# Nanobody variants against a Eubacteriales HPt domain-containing protein

Target, an HPt domain-containing protein from Eubacteriales: MVDEKRLEAAGIDYKIAMERFGDNEEIFEKFLYRFADNTHFTDGKKAYEQKDYDGVLKAIHALKGFSGTLAMEEVYQASSAVVDNIRKEEYDKLPQNMEWLEKEYKRVMQIYQDT

Starting nanobody, numbered sequentially along the chain: DVQLVESGGGLVQAGGSLRVSCAASGRTLRIYIMGWFRQAPGKEREFVAAIGWILGRTYYADSVKGRFTISRDSAKNTVYLQMNSLKPEDTAVYYCAAEDPYNDGTGPRPENMDYWGQGTQVTVSS

A model of the two together, with the target as the first chain:
Amino acid sequence: MVDEKRLEAAGIDYKIAMERFGDNEEIFEKFLYRFADNTHFTDGKKAYEQKDYDGVLKAIHALKGFSGTLAMEEVYQASSAVVDNIRKEEYDKLPQNMEWLEKEYKRVMQIYQDT
Amino acid sequence: DVQLVESGGGLVQAGGSLRVSCAASGRTLRIYIMGWFRQAPGKEREFVAAIGWILGRTYYADSVKGRFTISRDSAKNTVYLQMNSLKPEDTAVYYCAAEDPYNDGTGPRPENMDYWGQGTQVTVSS
Repeated sequence: MVDEKRLEAAGIDYKIAMERFGDNEEIFEKFLYRFADNTHFTDGKKAYEQKDYDGVLKAIHALKGFSGTLAMEEVYQASSAVVDNIRKEEYDKLPQNMEWLEKEYKRVMQIYQDT
Repeated sequence: DVQLVESGGGLVQAGGSLRVSCAASGRTLRIYIMGWFRQAPGKEREFVAAIGWILGRTYYADSVKGRFTISRDSAKNTVYLQMNSLKPEDTAVYYCAAEDPYNDGTGPRPENMDYWGQGTQVTVSS
């Protein structure tokens, strides 16, 4: 059995994940392991530091899709906000949402640091 | 790009215990599940036990449940198989194996394993 408590503490909604994966725990776990390899947040942050907003949109939109599939609800919501900021040209709100996204992304990434 | 090295095999009397180890190196984030298969002379390789590399979920063949325990040490990138109450029919070459998370196969089957060790002999005498 996967440690649901550890997933919930990291901001991963196990019940929603099982609904999306049709109760296929193995496939969910494989995608969760694949998420450890993603570079989307790092690519988006680098683009943000270079004021490359097309680069931020591309990277963070990919992160939104991946995190949404895996029921990483806070990462999904924060990445959605970042995407919306860029699409609506609301750049005054972008720094706050990038900070929110980074916080939640680091929270999820903790699951790969435990024994 | 993952290398697996087994150790700890040997000769043991029936009823005894033995612990085998498998150290992983290289791109260890490419490991979804890691564990043990065994092959006795003239038989097909069969699943023994496995553990999820990051999340720690364990799997056991029915023939070893209650006797064998699989564990891992994340700091050493190592998986252990503690084998208790050993029987002569446990005699086999024990292979460490790992499955890549990008493998689409279902279950801990030999054909789903992407990385293999060289094997270590376990012999259980009567």

All structures and binding outcomes here were computed, and none was checked by experiment.

Variant 1. I31F/L55F/P101R changed each binding loop of the nanobody. Ile31 in CDR1 had grazed target Tyr33, while Leu55 in CDR2 had packed against target Val2, Glu29 and Tyr33, with a backbone hydrogen bond to Tyr33. Pro101 in CDR3 had rested on the same tyrosine and bonded through its backbone to target Arg34. The variant was predicted to bind far worse than the starting design, which was kept. No reliable pose emerged. Enlarging three residues around Tyr33 may have crowded the site, but no single edit could be blamed.

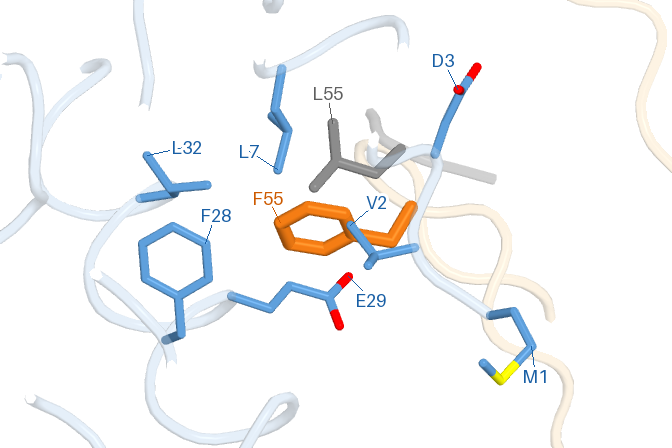
L55F near target Val2, Glu29 and Leu32, with the old side chain in gray, the new one in orange and target residues in blue. Here and below, any dashes link polar atoms that lie close in one sampled model; a bond that most other predictions lack is treated as absent in the text.

Variant 2. D104N replaced a CDR3 aspartate that had formed a salt bridge with target Arg34. The result was expected to be a stronger binder than the start and became the best design so far. Asn104 only brushed target Lys30 and Arg34, so the contacts did not explain the gain. One possibility was that a neutral amide cost less to desolvate, or better suited a surface that also carries several acidic residues.

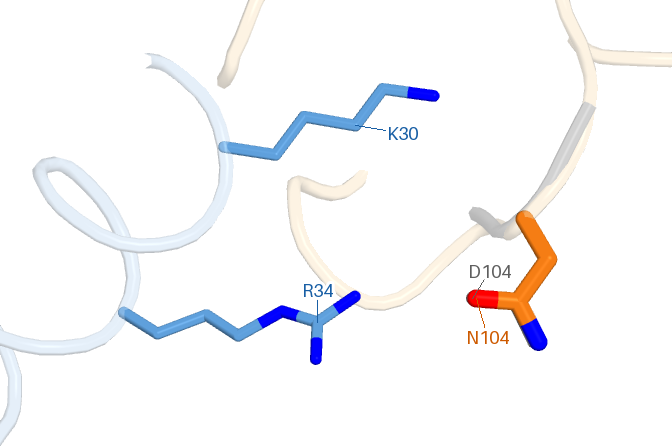
D104N beside target Lys30 and Arg34.

Variant 3. R30N/G107K altered Arg30 in CDR1, which had lightly touched target Asp37, and Gly107 in CDR3, whose backbone had hydrogen-bonded to target Glu26. By the model, this variant was less likely to bind than the best design so far, and it was dropped. Asn30 made no lasting contact, and Lys107 kept the backbone bond without adding a salt bridge. Nanobody Tyr32 also lost its hydrogen bond to target Glu29, which may have contributed.

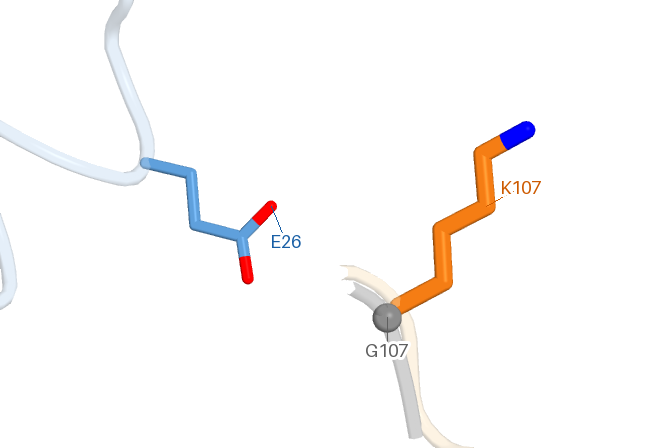
G107K beside target Glu26.

Variant 4. R27N/L29E changed CDR1, where Arg27 had skimmed target Asp37 and Leu29 had packed against target Ala36. Predicted binding was far worse than for the best design so far, and both edits were discarded. The model could not place the nanobody with confidence. Removing a positive charge and adding a negative one near Asp37 plausibly created repulsion, although the edits were not separated.

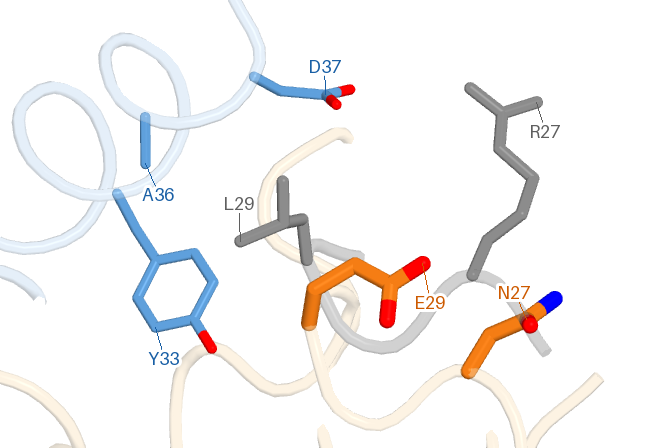
R27N and L29E near target Tyr33, Ala36 and Asp37.

Variant 5. Y32R/G52D/I54L spanned CDR1 and CDR2. Tyr32 had lain against target Glu26, Glu29 and Lys30 and hydrogen-bonded to Glu29, while Gly52 had only just reached target Tyr33. Ile54 had packed on target Tyr33 and Tyr112, with a backbone bond to Tyr33. This combination was expected to be a much weaker binder, so the best design so far stood. There was no dependable pose to inspect. Losing the aromatic ring, putting a charge where glycine had left room or reshaping residue 54 could each have disturbed the fit.

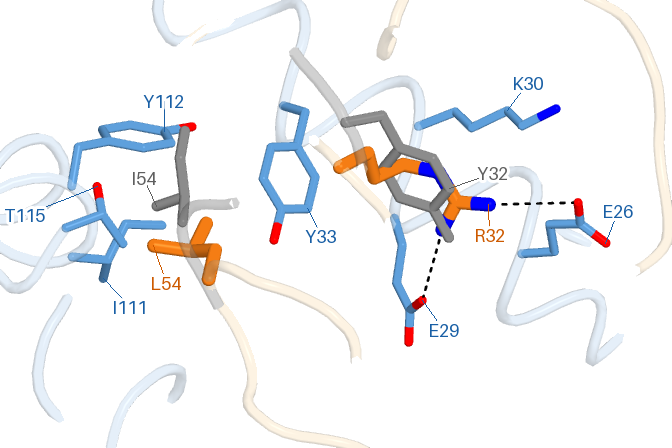
Y32R and I54L with target Glu26, Glu29, Lys30, Tyr33 and Tyr112.

Variant 6. I54V alone removed a methyl group from the CDR2 residue that had packed against target Tyr33 and Tyr112. The model made this variant far less likely to bind than the best design so far, and it was set aside. It yielded no convincing complex. In this background, the extra reach of isoleucine seemed to matter for packing against the tyrosines.

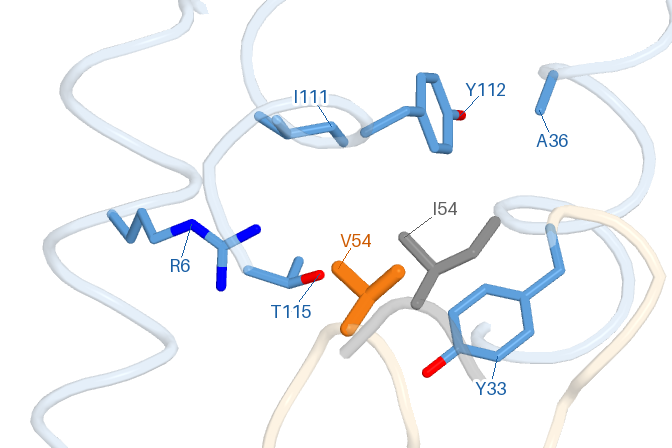
I54V near target Tyr33, Ala36, Ile111 and Tyr112.

Variant 7. G56I/Y102R/N104Y changed Gly56 in CDR2, which had no consistent target contact, and two CDR3 residues. Tyr102 had packed on target Arg34, and Asn104 had brushed Lys30 and Arg34. The variant was predicted to bind much worse than the best design so far and was not kept. Its placement was uncertain. An arginine facing Arg34 could have been repelled, but the added bulk at 56 or 104 was also a candidate.

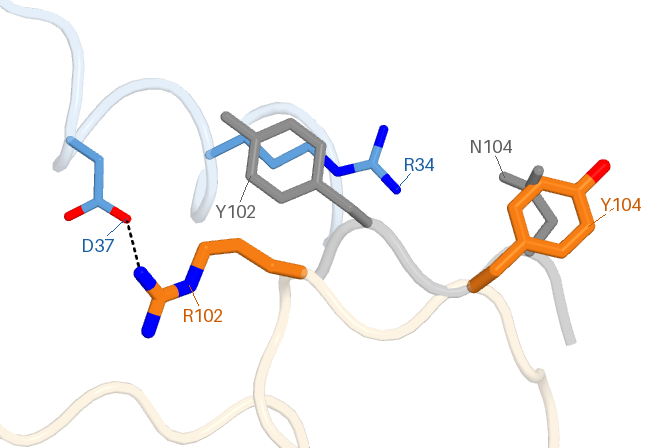
Y102R and N104Y beside target Arg34 and Asp37.

Variant 8. R30D/I54V/P101K replaced Arg30, at the fringe of target Asp37, along with Ile54, on target Tyr33 and Tyr112, and Pro101, on target Tyr33 and Arg34. It was predicted to bind about as well as the best design so far, which stayed in place. Lys101 formed a salt bridge with Asp37 and a hydrogen bond to the Tyr33 backbone, while nanobody Tyr102 and Asn104 gained bonds to Asp37 and Arg34, respectively. Val54 retained the tyrosine packing and added a backbone bond to target Arg6, but Asp30 put a like charge near Asp37. Gains and costs may have cancelled, and valine at 54 was evidently tolerable in this company.

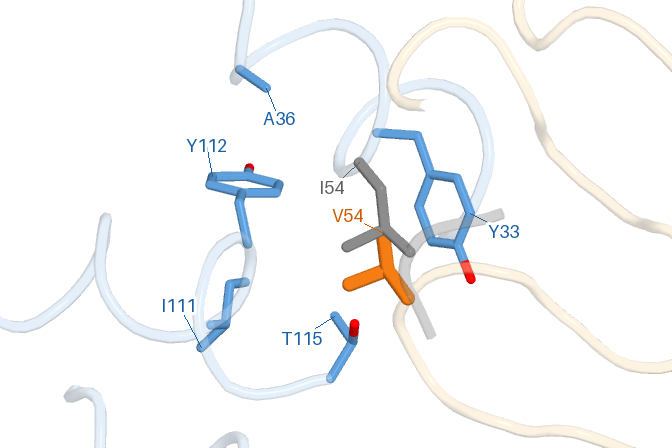
I54V beside target Tyr33, Ala36, Ile111 and Tyr112.

Variant 9. L55M/G56S/P101K changed Leu55, which in the best design so far packed only on target Val2, and Gly56, which had no regular partner. It also replaced Pro101 beside target Tyr33 and Arg34. By the model, binding was about equally likely, and the edits were not adopted. Met55 packed on target Leu32 and Tyr33, Ser56 found no steady partner, and Lys101 again paired with target Asp37. Nanobody Asn104 bonded to Arg34 and Thr106 met target Glu26. Why these added contacts brought no net gain was unclear.

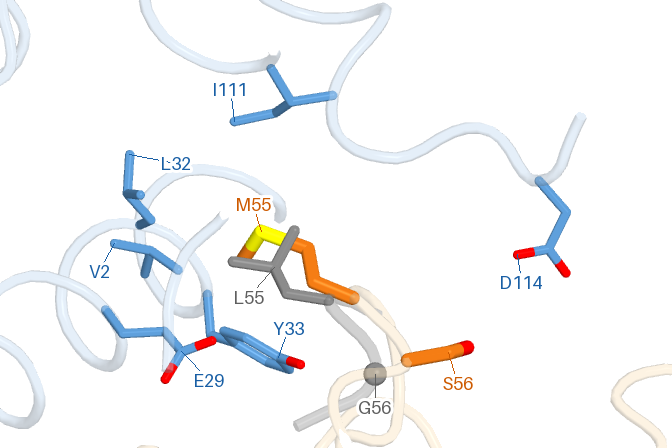
L55M and G56S near target Val2, Glu29, Leu32 and Tyr33.

Variant 10. L29S/L55F/P101R replaced Leu29 on target Ala36, Leu55 on target Val2 and Pro101 on target Tyr33 and Arg34. The variant was predicted to bind better and took over as the best design so far. Phe55 spread across target Val2, Glu29, Leu32, Tyr33, Ile111 and Tyr112. Arg101 formed a salt bridge with Asp37 and bonded to the Tyr33 backbone, while Ser29 just grazed Asp37. Elsewhere in the nanobody, Tyr102 bonded to Asp37, Asn104 bonded to Arg34 and Thr106 packed on target Ile27. Filling a largely hydrophobic patch and pairing charges probably helped together. L55F and P101R had also been in variant 1, so their value appeared to depend on the surrounding sequence.

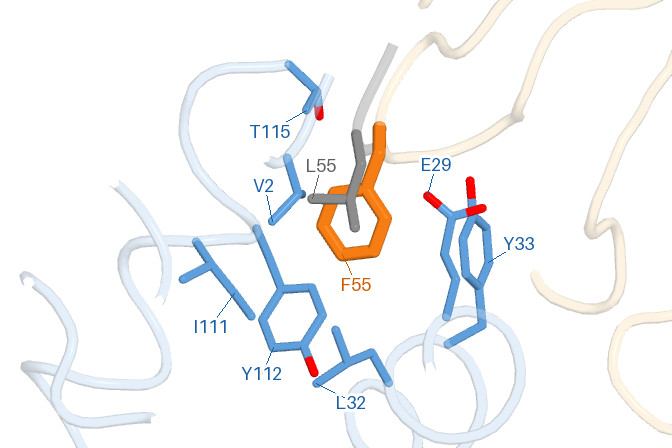
L55F among target Val2, Glu29, Leu32, Tyr33, Ile111 and Tyr112.

Variant 11. F55Y added a hydroxyl to the CDR2 ring that had nestled among target Val2, Glu29, Leu32, Tyr33, Ile111 and Tyr112. A far weaker binder was expected than the best design so far, and Phe55 was retained. The model settled on no trustworthy arrangement. The patch probably lacked either room or a hydrogen-bond partner for a buried hydroxyl.

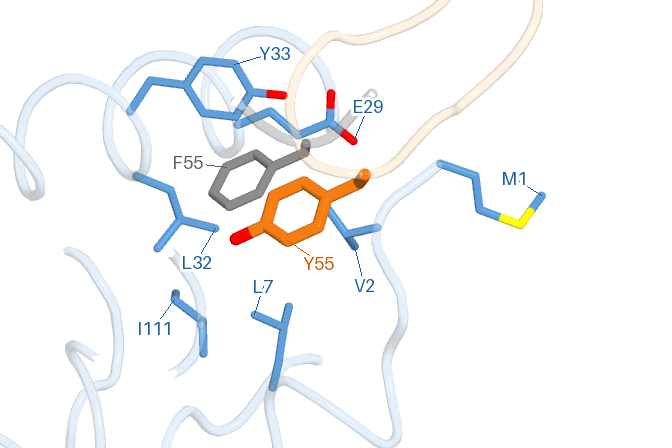
F55Y near target Val2, Leu7, Glu29, Leu32, Tyr33 and Ile111.

Variant 12. Y32K/I54V/N103E touched all three loops. Tyr32 had covered target Glu26, Glu29, Lys30 and Tyr33 and bonded to Glu29. Ile54 had packed on target Tyr33 and Tyr112, and the Asn103 backbone had bonded to Lys30. The variant was much less likely to bind, by the model, than the best design so far and was rejected. No credible pose was found. As in variant 5, a flexible cation may have been a poor substitute for the Tyr32 ring, though both variants also changed Ile54 and a further residue.

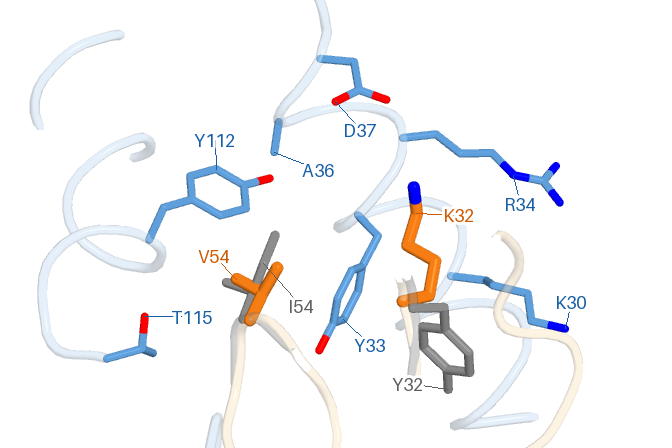
I54V and Y32K laid onto the earlier design's pose, near target Lys30, Tyr33, Arg34 and Tyr112.

Variant 13. I54Y/Y102W enlarged Ile54, which had sat against target Tyr33 and Tyr112, and Tyr102, which had packed on target Arg34 and hydrogen-bonded to Asp37. The pair was predicted to bind far worse than the best design so far and was not carried forward. Tyr54 kept the earlier contacts and reached target Ala36, while Trp102 stayed on Arg34 but lost the Asp37 bond. That loss or strain from the larger rings may have contributed, but the contacts hardly accounted for so large a drop.

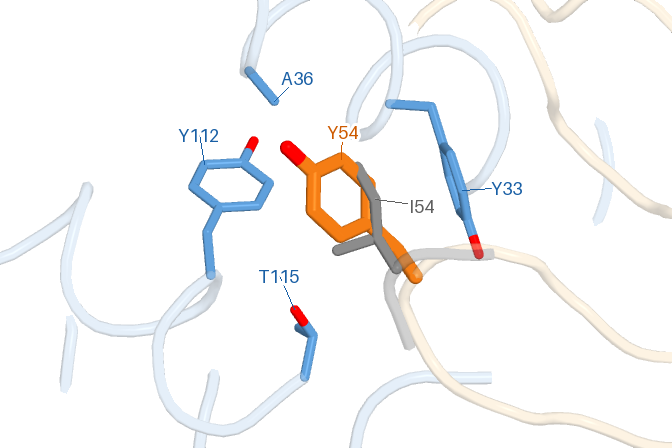
I54Y beside target Tyr33, Ala36 and Tyr112.

Variant 14. F55T put a small polar residue in place of the ring that had spanned the target patch around Leu32, Tyr33 and Ile111. This was expected to be a much weaker binder, leaving the best design so far unchanged. Thr55 packed only on target Val2 and Tyr33, and neighbouring nanobody Trp53 lost its backbone bond to Tyr33. Threonine was probably too short to fill the patch and hold CDR2 in position.

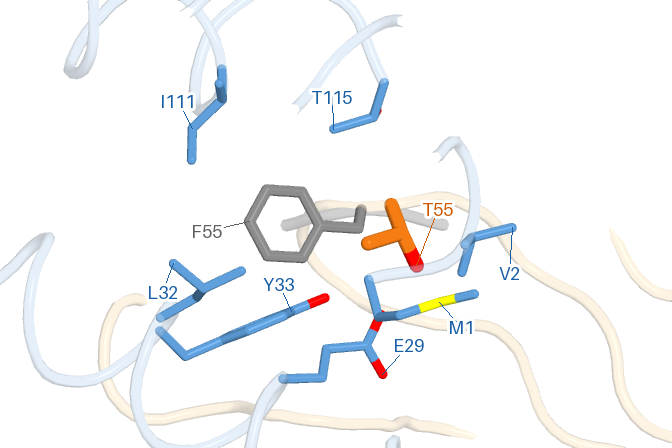
F55T near target Val2, Glu29, Leu32, Tyr33 and Ile111.

Variant 15. I31F/T106V changed Ile31 in CDR1, in slight contact with target Tyr33, and Thr106 in CDR3, which had packed on target Glu26 and Ile27. The model rated it more likely to bind than the best design so far, and both edits were kept. Phe31 still only skimmed Tyr33, and Val106 packed on Ile27 alone. Nanobody Arg101 gained packing against target Arg34, and nanobody Glu99 no longer lay close to the like charge of Glu26. A nonpolar partner for Ile27 and less repulsion could explain the gain, but neither edit was tested alone.

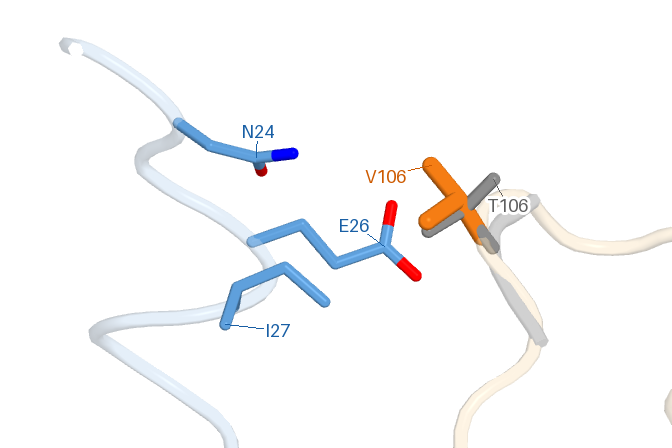
T106V beside target Asn24, Glu26 and Ile27.

Variant 15 was the best design overall, carrying L29S/I31F/L55F/P101R/D104N/T106V. It had a confidently modelled interface and was predicted to bind far better than the start. It contained every edit from variant 1, a reminder that the same edits could fare very differently in another background.

Final nanobody: DVQLVESGGGLVQAGGSLRVSCAASGRTSRFYIMGWFRQAPGKEREFVAAIGWIFGRTYYADSVKGRFTISRDSAKNTVYLQMNSLKPEDTAVYYCAAEDRYNNGVGPRPENMDYWGQGTQVTVSS

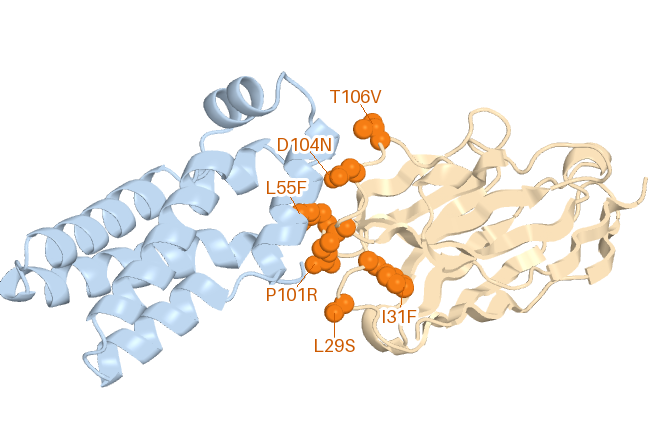
The final complex, with the target in pale blue, the nanobody in pale orange and side chains that differ from the start as orange spheres.

The predictions favored a binder centred on target Tyr33 and the helical face from Glu26 to Asp37. In CDR2, they favored phenylalanine at 55 for the patch formed by target Leu32, Tyr33, Ile111 and Tyr112, and isoleucine at 54 against the tyrosines. In CDR1, Tyr32 supplied both packing and a hydrogen bond to target Glu29.

In CDR3, the favored set was Arg101 and Tyr102 facing target Arg34 and Asp37, a neutral amide at 104 and a small nonpolar residue at 106 on target Ile27. Nanobody Glu99 paired with target Lys30, while the backbone at 103, 105 and 107 bonded to Lys30 or Glu26.

The clearest things to avoid, by the model, were tyrosine or threonine at 55 and valine at 54 without compensating edits. Cations at 32, replacement of Tyr102 and acidic residues near target Asp37 also looked unpromising, though that evidence came only from combined edits.